# Shaping a Minibinder for Acylphosphatase

The target is acylphosphatase from Archaeoglobus fulgidus, an enzyme that hydrolyzes acyl phosphates.

Target sequence: MIALEIYVSGNVQGVGFRYFTRRVARELGIKGYVKNLPDGRVYIYAVGEELTLDKFLSAVKSGPPLATVRGVEVKKAEIENYESFEVAY

Starting minibinder, 92 residues: QEFEKGFSEEDKEYFRREGKILKKIVKKVRPDAELSEEEIREIFSENPEPSDEGFDTFVNSAGIVLEGRGWSDEEIDEIQRMLYEDWRRRNQ

Modelled complex:
Amino acid sequence: MIALEIYVSGNVQGVGFRYFTRRVARELGIKGYVKNLPDGRVYIYAVGEELTLDKFLSAVKSGPPLATVRGVEVKKAEIENYESFEVAY
Amino acid sequence: QEFEKGFSEEDKEYFRREGKILKKIVKKVRPDAELSEEEIREIFSENPEPSDEGFDTFVNSAGIVLEGRGWSDEEIDEIQRMLYEDWRRRNQ
């Protein structure tokens, strides 16, 4: 189990990105949350097994149909307990 | 209803307008579907503001509620696409 902070840039707000991220995370059993940042990026905190997080990152890089993902920045983070994966505001 | 208590007249009109549009769009994807009052209340439970961010919150909440009611990913994607298109057209 590892934890990641993920910053997604591009045309990623106003495109259903938070819903998409929650859907994928829950399908994979990843815990954490997703939120829009004031600077137009999407922030994700994700906890899961390393191989599962690789699958999650691949999905995030693709994005929902309306999104254009131009960049994904990943940082290792401390593990915090979450019961599930939710949208935060 | 009760979730509108304490909102401005502009906020109440926003909720009514967007709810009506959502109902129309849902019927375009499933012609025999009718969103319940409970589903509408759940979608607005995050109290989205009449702004680009508030509307984005509303569309994401709609996706979550419909997913919980067994709507497919494809149906939800199409509903969200039509909601964003309608919003952009009205607010250009």

The target's site includes a loop from Gln13 to Gly16, a helix carrying Phe17, Arg18, Tyr19, Arg22 and Arg23, and nearby Asn36, Pro65, Leu66, Val87 and Tyr89. None of these binders was made or assayed; all structures and outcomes are computed.

Each round alters the parent sequence, the best design so far, and only improvements carry forward. Swapped residues belong to the binder, and the partners they contact belong to the target.

## Round 1

Problem: Asp56 contacts Gly14, Arg18 and Asn36, while Asp77 contacts Arg23 and Pro65. True or false: swapping Asp56 to Ser and Asp77 to Trp weakens predicted binding.

Solution: True, it becomes far weaker. No reliable bound structure emerges, so contacts cannot tell us which swap is responsible.

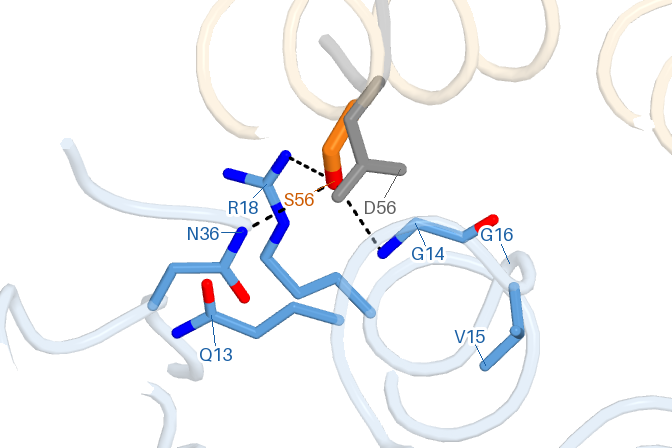
Asp56 to Ser near target Gly14, Arg18 and Asn36, with the old side chain gray, the new one orange and target residues blue. Dashes in these pictures mark polar contacts in a single prediction; the text follows the consensus of the predictions, so the two can differ.

## Round 2

Problem: Asn60 hydrogen-bonds to the backbone of Arg18 and Tyr19, while Gln80 grazes Gly16 and Tyr19. Where should Asn60 to Asp with Gln80 to His rank against the parent sequence?

Solution: Above it in predicted binding, so both swaps stay. Asp60 forms a salt bridge with Arg18 and a hydrogen bond to Tyr89, and His80 rests against Tyr19. Charge pairing, added packing or both could explain the gain.

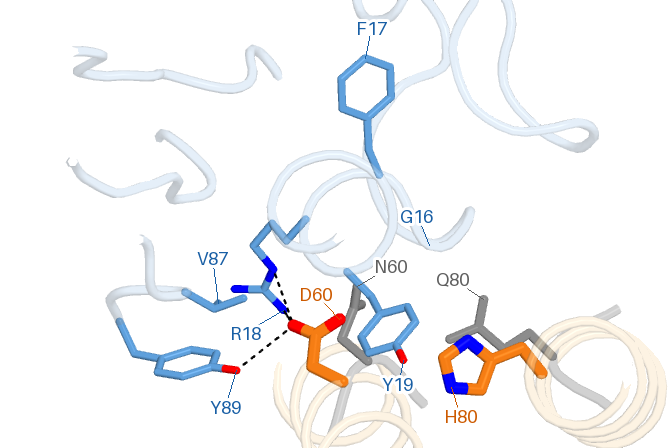
Asn60 to Asp and Gln80 to His, with target Arg18, Tyr19 and Tyr89.

## Round 3

Problem: Gly63 hardly reaches Tyr19, and Asp73 pairs with Arg23 near the target's like-charged Glu27. Do Gly63 to Leu and Asp73 to Trp leave binding better or worse?

Solution: Far worse, by prediction. Both new side chains press on Tyr19, which loses its contact with binder His80. The added bulk may crowd out existing packing.

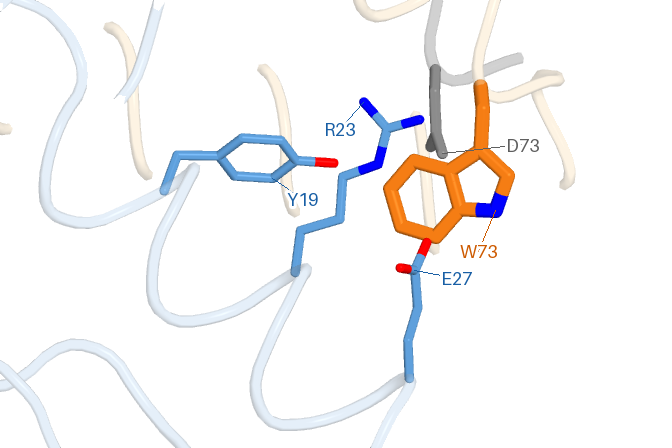
Asp73 to Trp, with target Tyr19, Arg23 and Glu27.

## Round 4

Problem: Thr57 hydrogen-bonds to Arg18 and touches Tyr89, while Ile64 lies against Tyr19 and Arg22. How does a variant with Thr57 to Gln and Ile64 to Trp bind?

Solution: It is predicted to bind much more weakly than the parent sequence. Both replacements are larger, but there is no dependable complex in which to check for crowding.

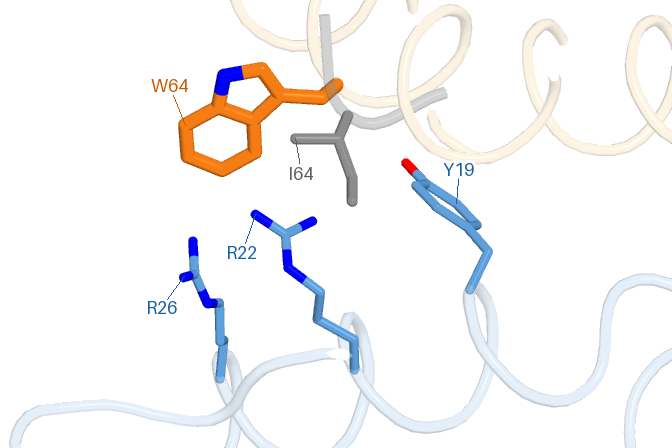
Ile64 to Trp, with target Tyr19, Arg22 and Arg26.

## Round 5

Problem: Glu53 pairs with Arg18 and hydrogen-bonds to Asn36, while Gly63 skims Tyr19. Do Glu53 to Asp and Gly63 to Glu help or harm binding?

Solution: They greatly harm predicted binding. Asp53 keeps Asn36 but loses Arg18, perhaps through shorter reach. Glu63 meets Tyr19, while binder Ile64 loses that contact.

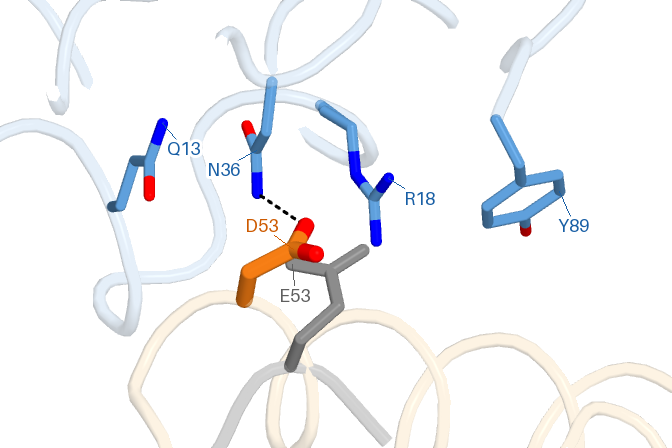
Glu53 to Asp, with target Gln13, Arg18 and Asn36.

## Round 6

Problem: Asp56 engages Gly14, Arg18 and Asn36, and Tyr84 covers Gly14 through Gly16 and Leu66. Does swapping Asp56 to Glu and Tyr84 to Val help or hurt?

Solution: It hurts badly in the prediction, which finds no convincing placement for the binder. Both positions face the target's loop, but the cause is unresolved.

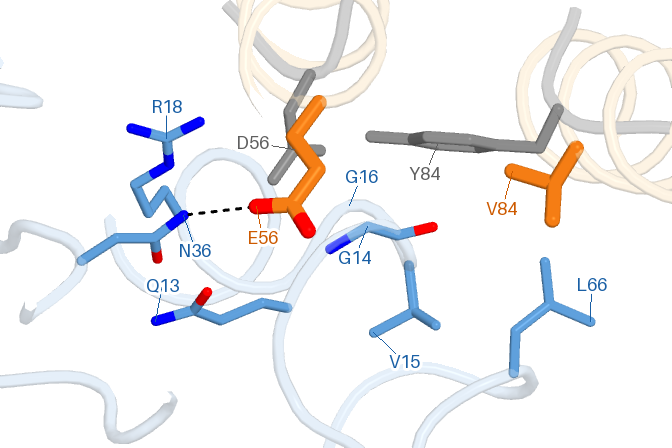
Asp56 to Glu and Tyr84 to Val, with target Gly14, Arg18 and Leu66.

## Round 7

Problem: Phe3, in a binder loop, has no lasting target contact, while Glu53 holds Arg18 and Asn36. True or false: Phe3 to Tyr with Glu53 to Asp makes a weaker binder.

Solution: True, predicted binding weakens. Neither new residue steadily touches the target. The shortened acid is the likelier cause, although it is not tried alone.

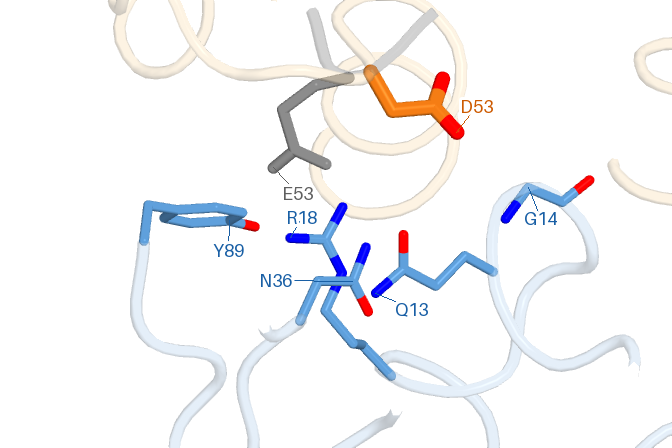
Glu53 to Asp, with target Arg18, Asn36 and Tyr89.

## Round 8

Problem: Glu53 reaches Arg18 and Asn36 from the binder's third helix. Where should Glu53 to Gly rank against the parent sequence?

Solution: Far below it in computed binding. Glycine gives up both contacts, and its flexibility may also loosen the helix.

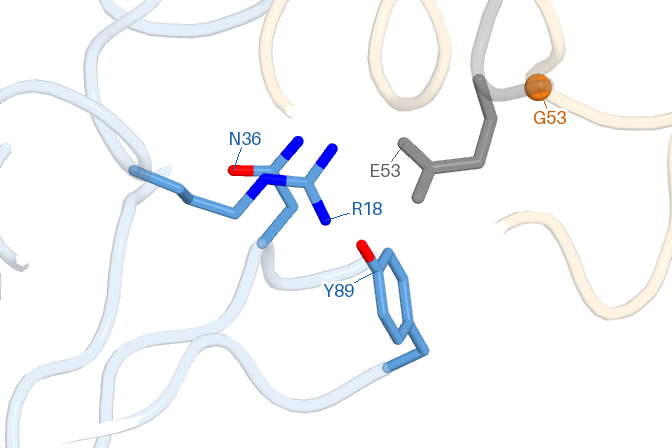
Glu53 to Gly, with target Arg18, Asn36 and Tyr89.

## Round 9

Problem: Ile64 sits against Tyr19 and Arg22, while Glu67 hydrogen-bonds to the first and pairs with the second. Do Ile64 to Val and Glu67 to Asp leave binding better or worse?

Solution: Much worse, as modelled. Val64 keeps both partners and Asp67 keeps the salt bridge, but the hydrogen bond to Tyr19 disappears. The shorter side chains may fit less snugly.

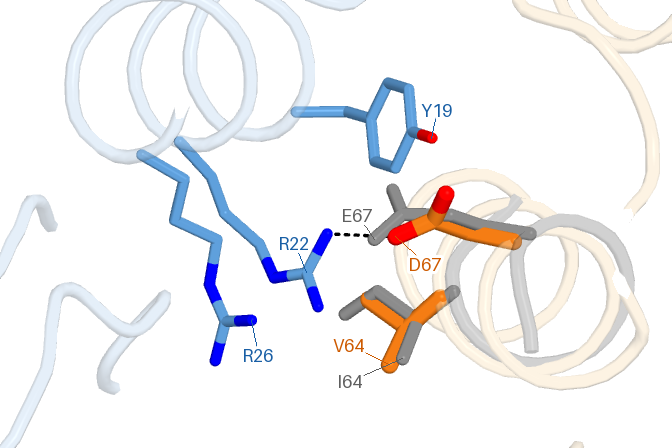
Ile64 to Val and Glu67 to Asp, with target Tyr19 and Arg22.

## Round 10

Problem: On the binder's fourth helix, Asp77 pairs with Arg23 and His80 touches Tyr19. How does a variant with Asp77 to Phe and His80 to Val bind?

Solution: It is expected to bind far more weakly. Phe77 reaches Tyr19 and Phe20, but the salt bridge is gone and Val80 scarcely meets the target. The new hydrophobic contact apparently cannot repay those losses.

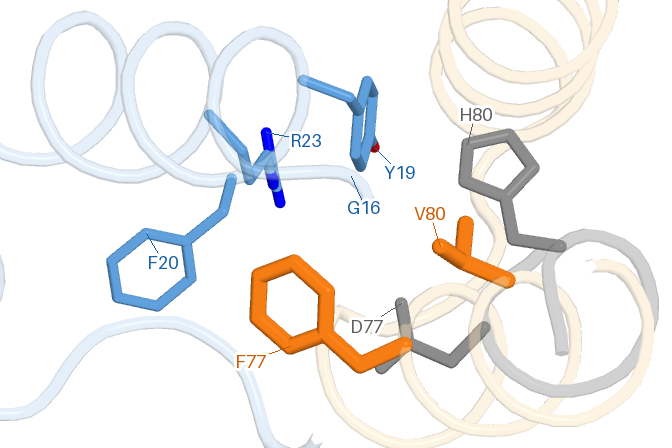
Asp77 to Phe and His80 to Val, with target Tyr19, Phe20 and Arg23.

## Round 11

Problem: Ile64 contacts Tyr19 and Arg22, while Tyr84 lies along the target's loop and bonds to the Gly16 backbone. Do Ile64 to Gln and Tyr84 to Val help or harm?

Solution: They severely harm modelled binding. Gln64 retains both partners, but Val84 touches only Leu66. Uncovering the loop may be costly, as may making position 64 polar.

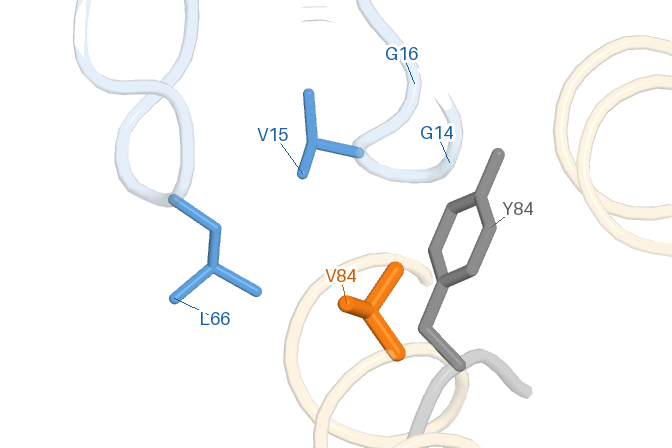
Tyr84 to Val, with target Gly14, Val15, Gly16 and Leu66.

## Round 12

Problem: Asp56 forms a salt bridge with Arg18 and hydrogen bonds to Asn36 and the Gly14 backbone. Does Asp56 to Ser alone help or hurt?

Solution: It helps predicted binding and joins the parent sequence. Ser56 hydrogen-bonds to all three partners, binder Phe55 meets Gly14, and binder Asp60 gains a bond to the Arg18 backbone. A small, neutral residue may let the helix settle better. This casts suspicion on Trp77 in round 1, though the parent sequence differs.

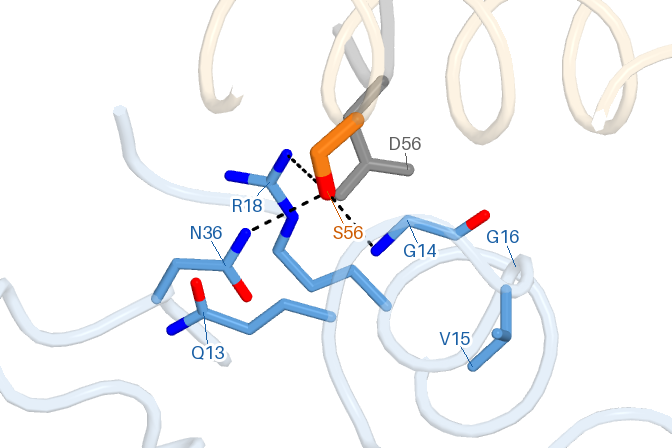
Asp56 to Ser, with target Gly14, Arg18 and Asn36.

## Round 13

Problem: Asp77 now touches only Pro65. True or false: Asp77 to Glu makes a weaker binder.

Solution: False; predicted binding barely shifts, and Asp77 stays. Glu77 keeps Pro65 and adds a salt bridge with Arg23, whose benefit may be offset by the cost of shedding water.

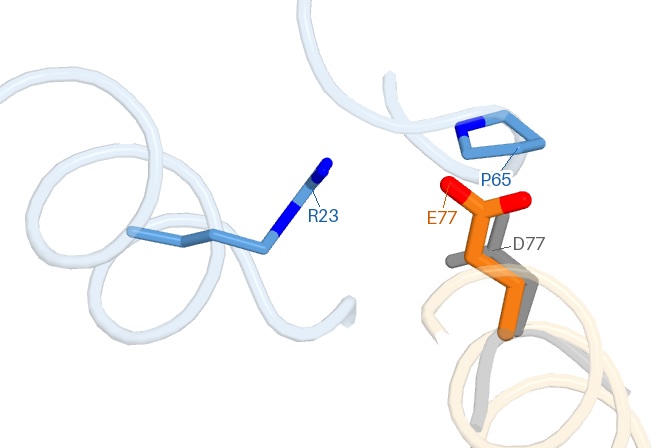
Asp77 to Glu, with target Arg23 and Pro65.

## Round 14

Problem: Glu53 still engages Arg18 and Asn36. Where should Glu53 to Trp rank against the parent sequence?

Solution: Below it in predicted binding. Trp53 finds no stable partner, suggesting that bulk cannot replace those polar contacts.

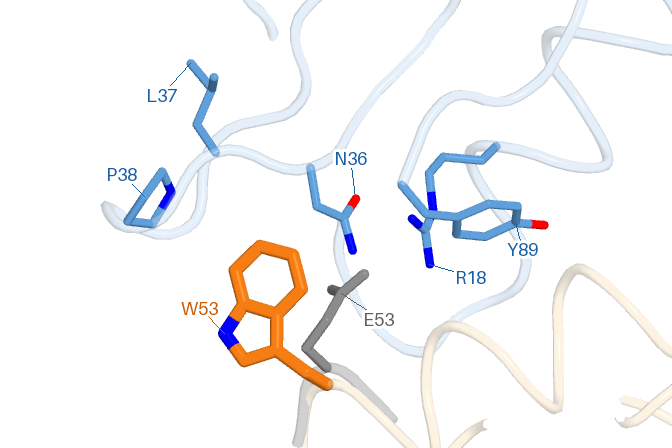
Glu53 to Trp, with target Arg18, Asn36 and Pro38.

## Round 15

Problem: Asp60 pairs with Arg18 and bonds to the Arg18 and Tyr19 backbone, while Glu67 contacts Tyr19 and Arg22. Do Asp60 to Asn and Glu67 to Asp leave binding better or worse?

Solution: Far worse, by prediction, with no trustworthy complex to inspect. Lost charge at 60 and lost reach at 67 are both plausible causes.

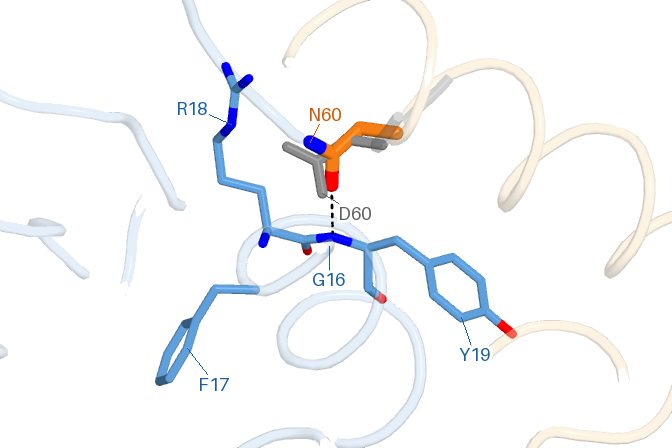
Asp60 to Asn, with target Gly16, Phe17, Arg18 and Tyr19.

## Round 16

Problem: Arg81 leans on Leu66, and Tyr84 on Val15 and Leu66. How does a variant with Arg81 to Tyr and Tyr84 to Ser bind?

Solution: Its computed binding is weaker. Tyr81 keeps Leu66, while Ser84 trades its packing for a hydrogen bond to the Gly14 backbone. Losing the ring at 84 may outweigh that bond.

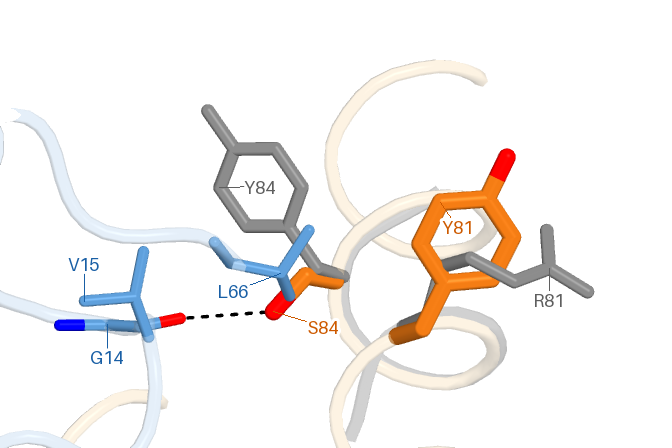
Arg81 to Tyr and Tyr84 to Ser, with target Gly14, Val15 and Leu66.

## Round 17

Problem: Thr57 hydrogen-bonds to Arg18 and touches Tyr89, while Asp73 pairs with Arg23 near target Glu27. Do Thr57 to Asp and Asp73 to Pro help or harm?

Solution: They help predicted binding, and both are kept. Asp57 retains Tyr89 and forms a salt bridge with Arg18, as binder Glu53 releases Arg18 and Asn36. Pro73 rests against Arg23. The gain may come from the new charge pair, relief of repulsion from Glu27, or both.

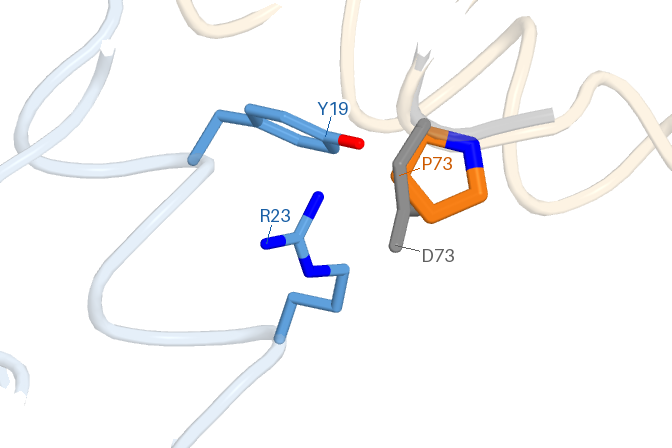
Asp73 to Pro, with target Tyr19 and Arg23.

## Round 18

Problem: Asp60 now bonds to the backbone of Phe17, Arg18 and Tyr19 and pairs with the Arg18 side chain. Does Asp60 to Glu help or hurt?

Solution: It sharply hurts predicted binding. Glu60 adds a backbone bond to Gly16 but loses the salt bridge, and binder Ser56 and Ile64 each lose contacts. The extra length probably displaces its neighbors.

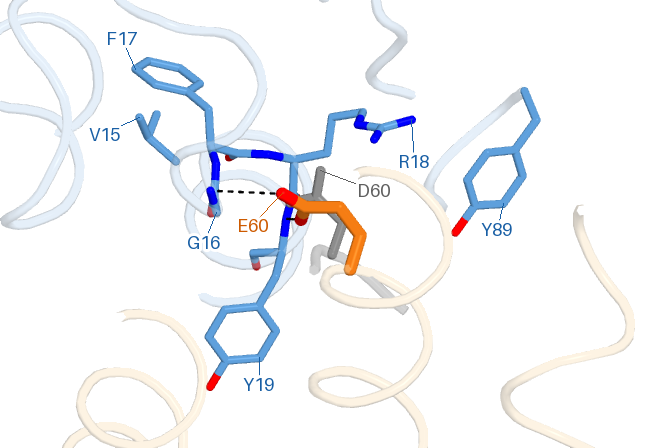
Asp60 to Glu, with target Gly16, Phe17, Arg18 and Tyr19.

## What this target wants

The best design comes from round 17 and is predicted to bind far better than the start. It carries Asp56 to Ser, Thr57 to Asp, Asn60 to Asp, Asp73 to Pro and Gln80 to His.

Final sequence: QEFEKGFSEEDKEYFRREGKILKKIVKKVRPDAELSEEEIREIFSENPEPSDEGFSDFVDSAGIVLEGRGWSPEEIDEIHRMLYEDWRRRNQ

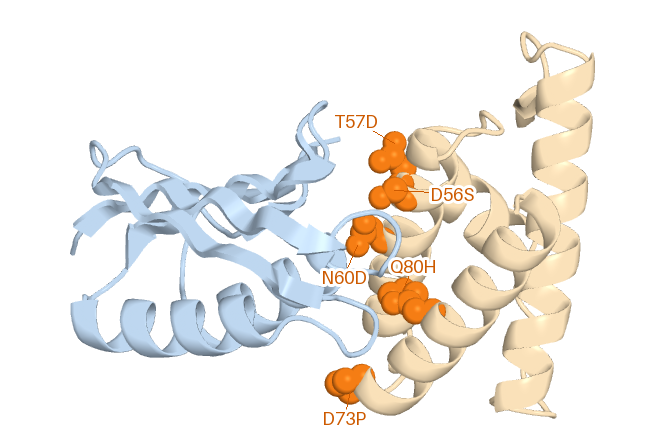
The final complex, with the target pale blue, the binder pale orange and side chains that differ from the start as orange spheres.

The predictions favor short polar side chains on the binder's third helix around target Arg18. Asp57 and Asp60 pair with its charge, Asp60 also grips the adjoining backbone, and Ser56 links Gly14, Arg18 and Asn36. Only Ser56 shows its benefit in isolation. Glu53 is preferred while it pairs with Arg18, but is not retested after Asp57 arrives.

Around that core, the predictions favor keeping binder Ile64 and Glu67 against target Tyr19 and Arg22. On the fourth helix, the favored design sets Ile76 and His80 against Tyr19, Pro73 against Arg23, and the Tyr84 ring over Val15 and Leu66.

They disfavor lengthening Asp60 and, on the evidence of paired swaps, adding bulk at binder positions 63 and 64, placing aromatics at 77, or trimming 64, 67 and 84. Even when a swap preserves charge, check its reach.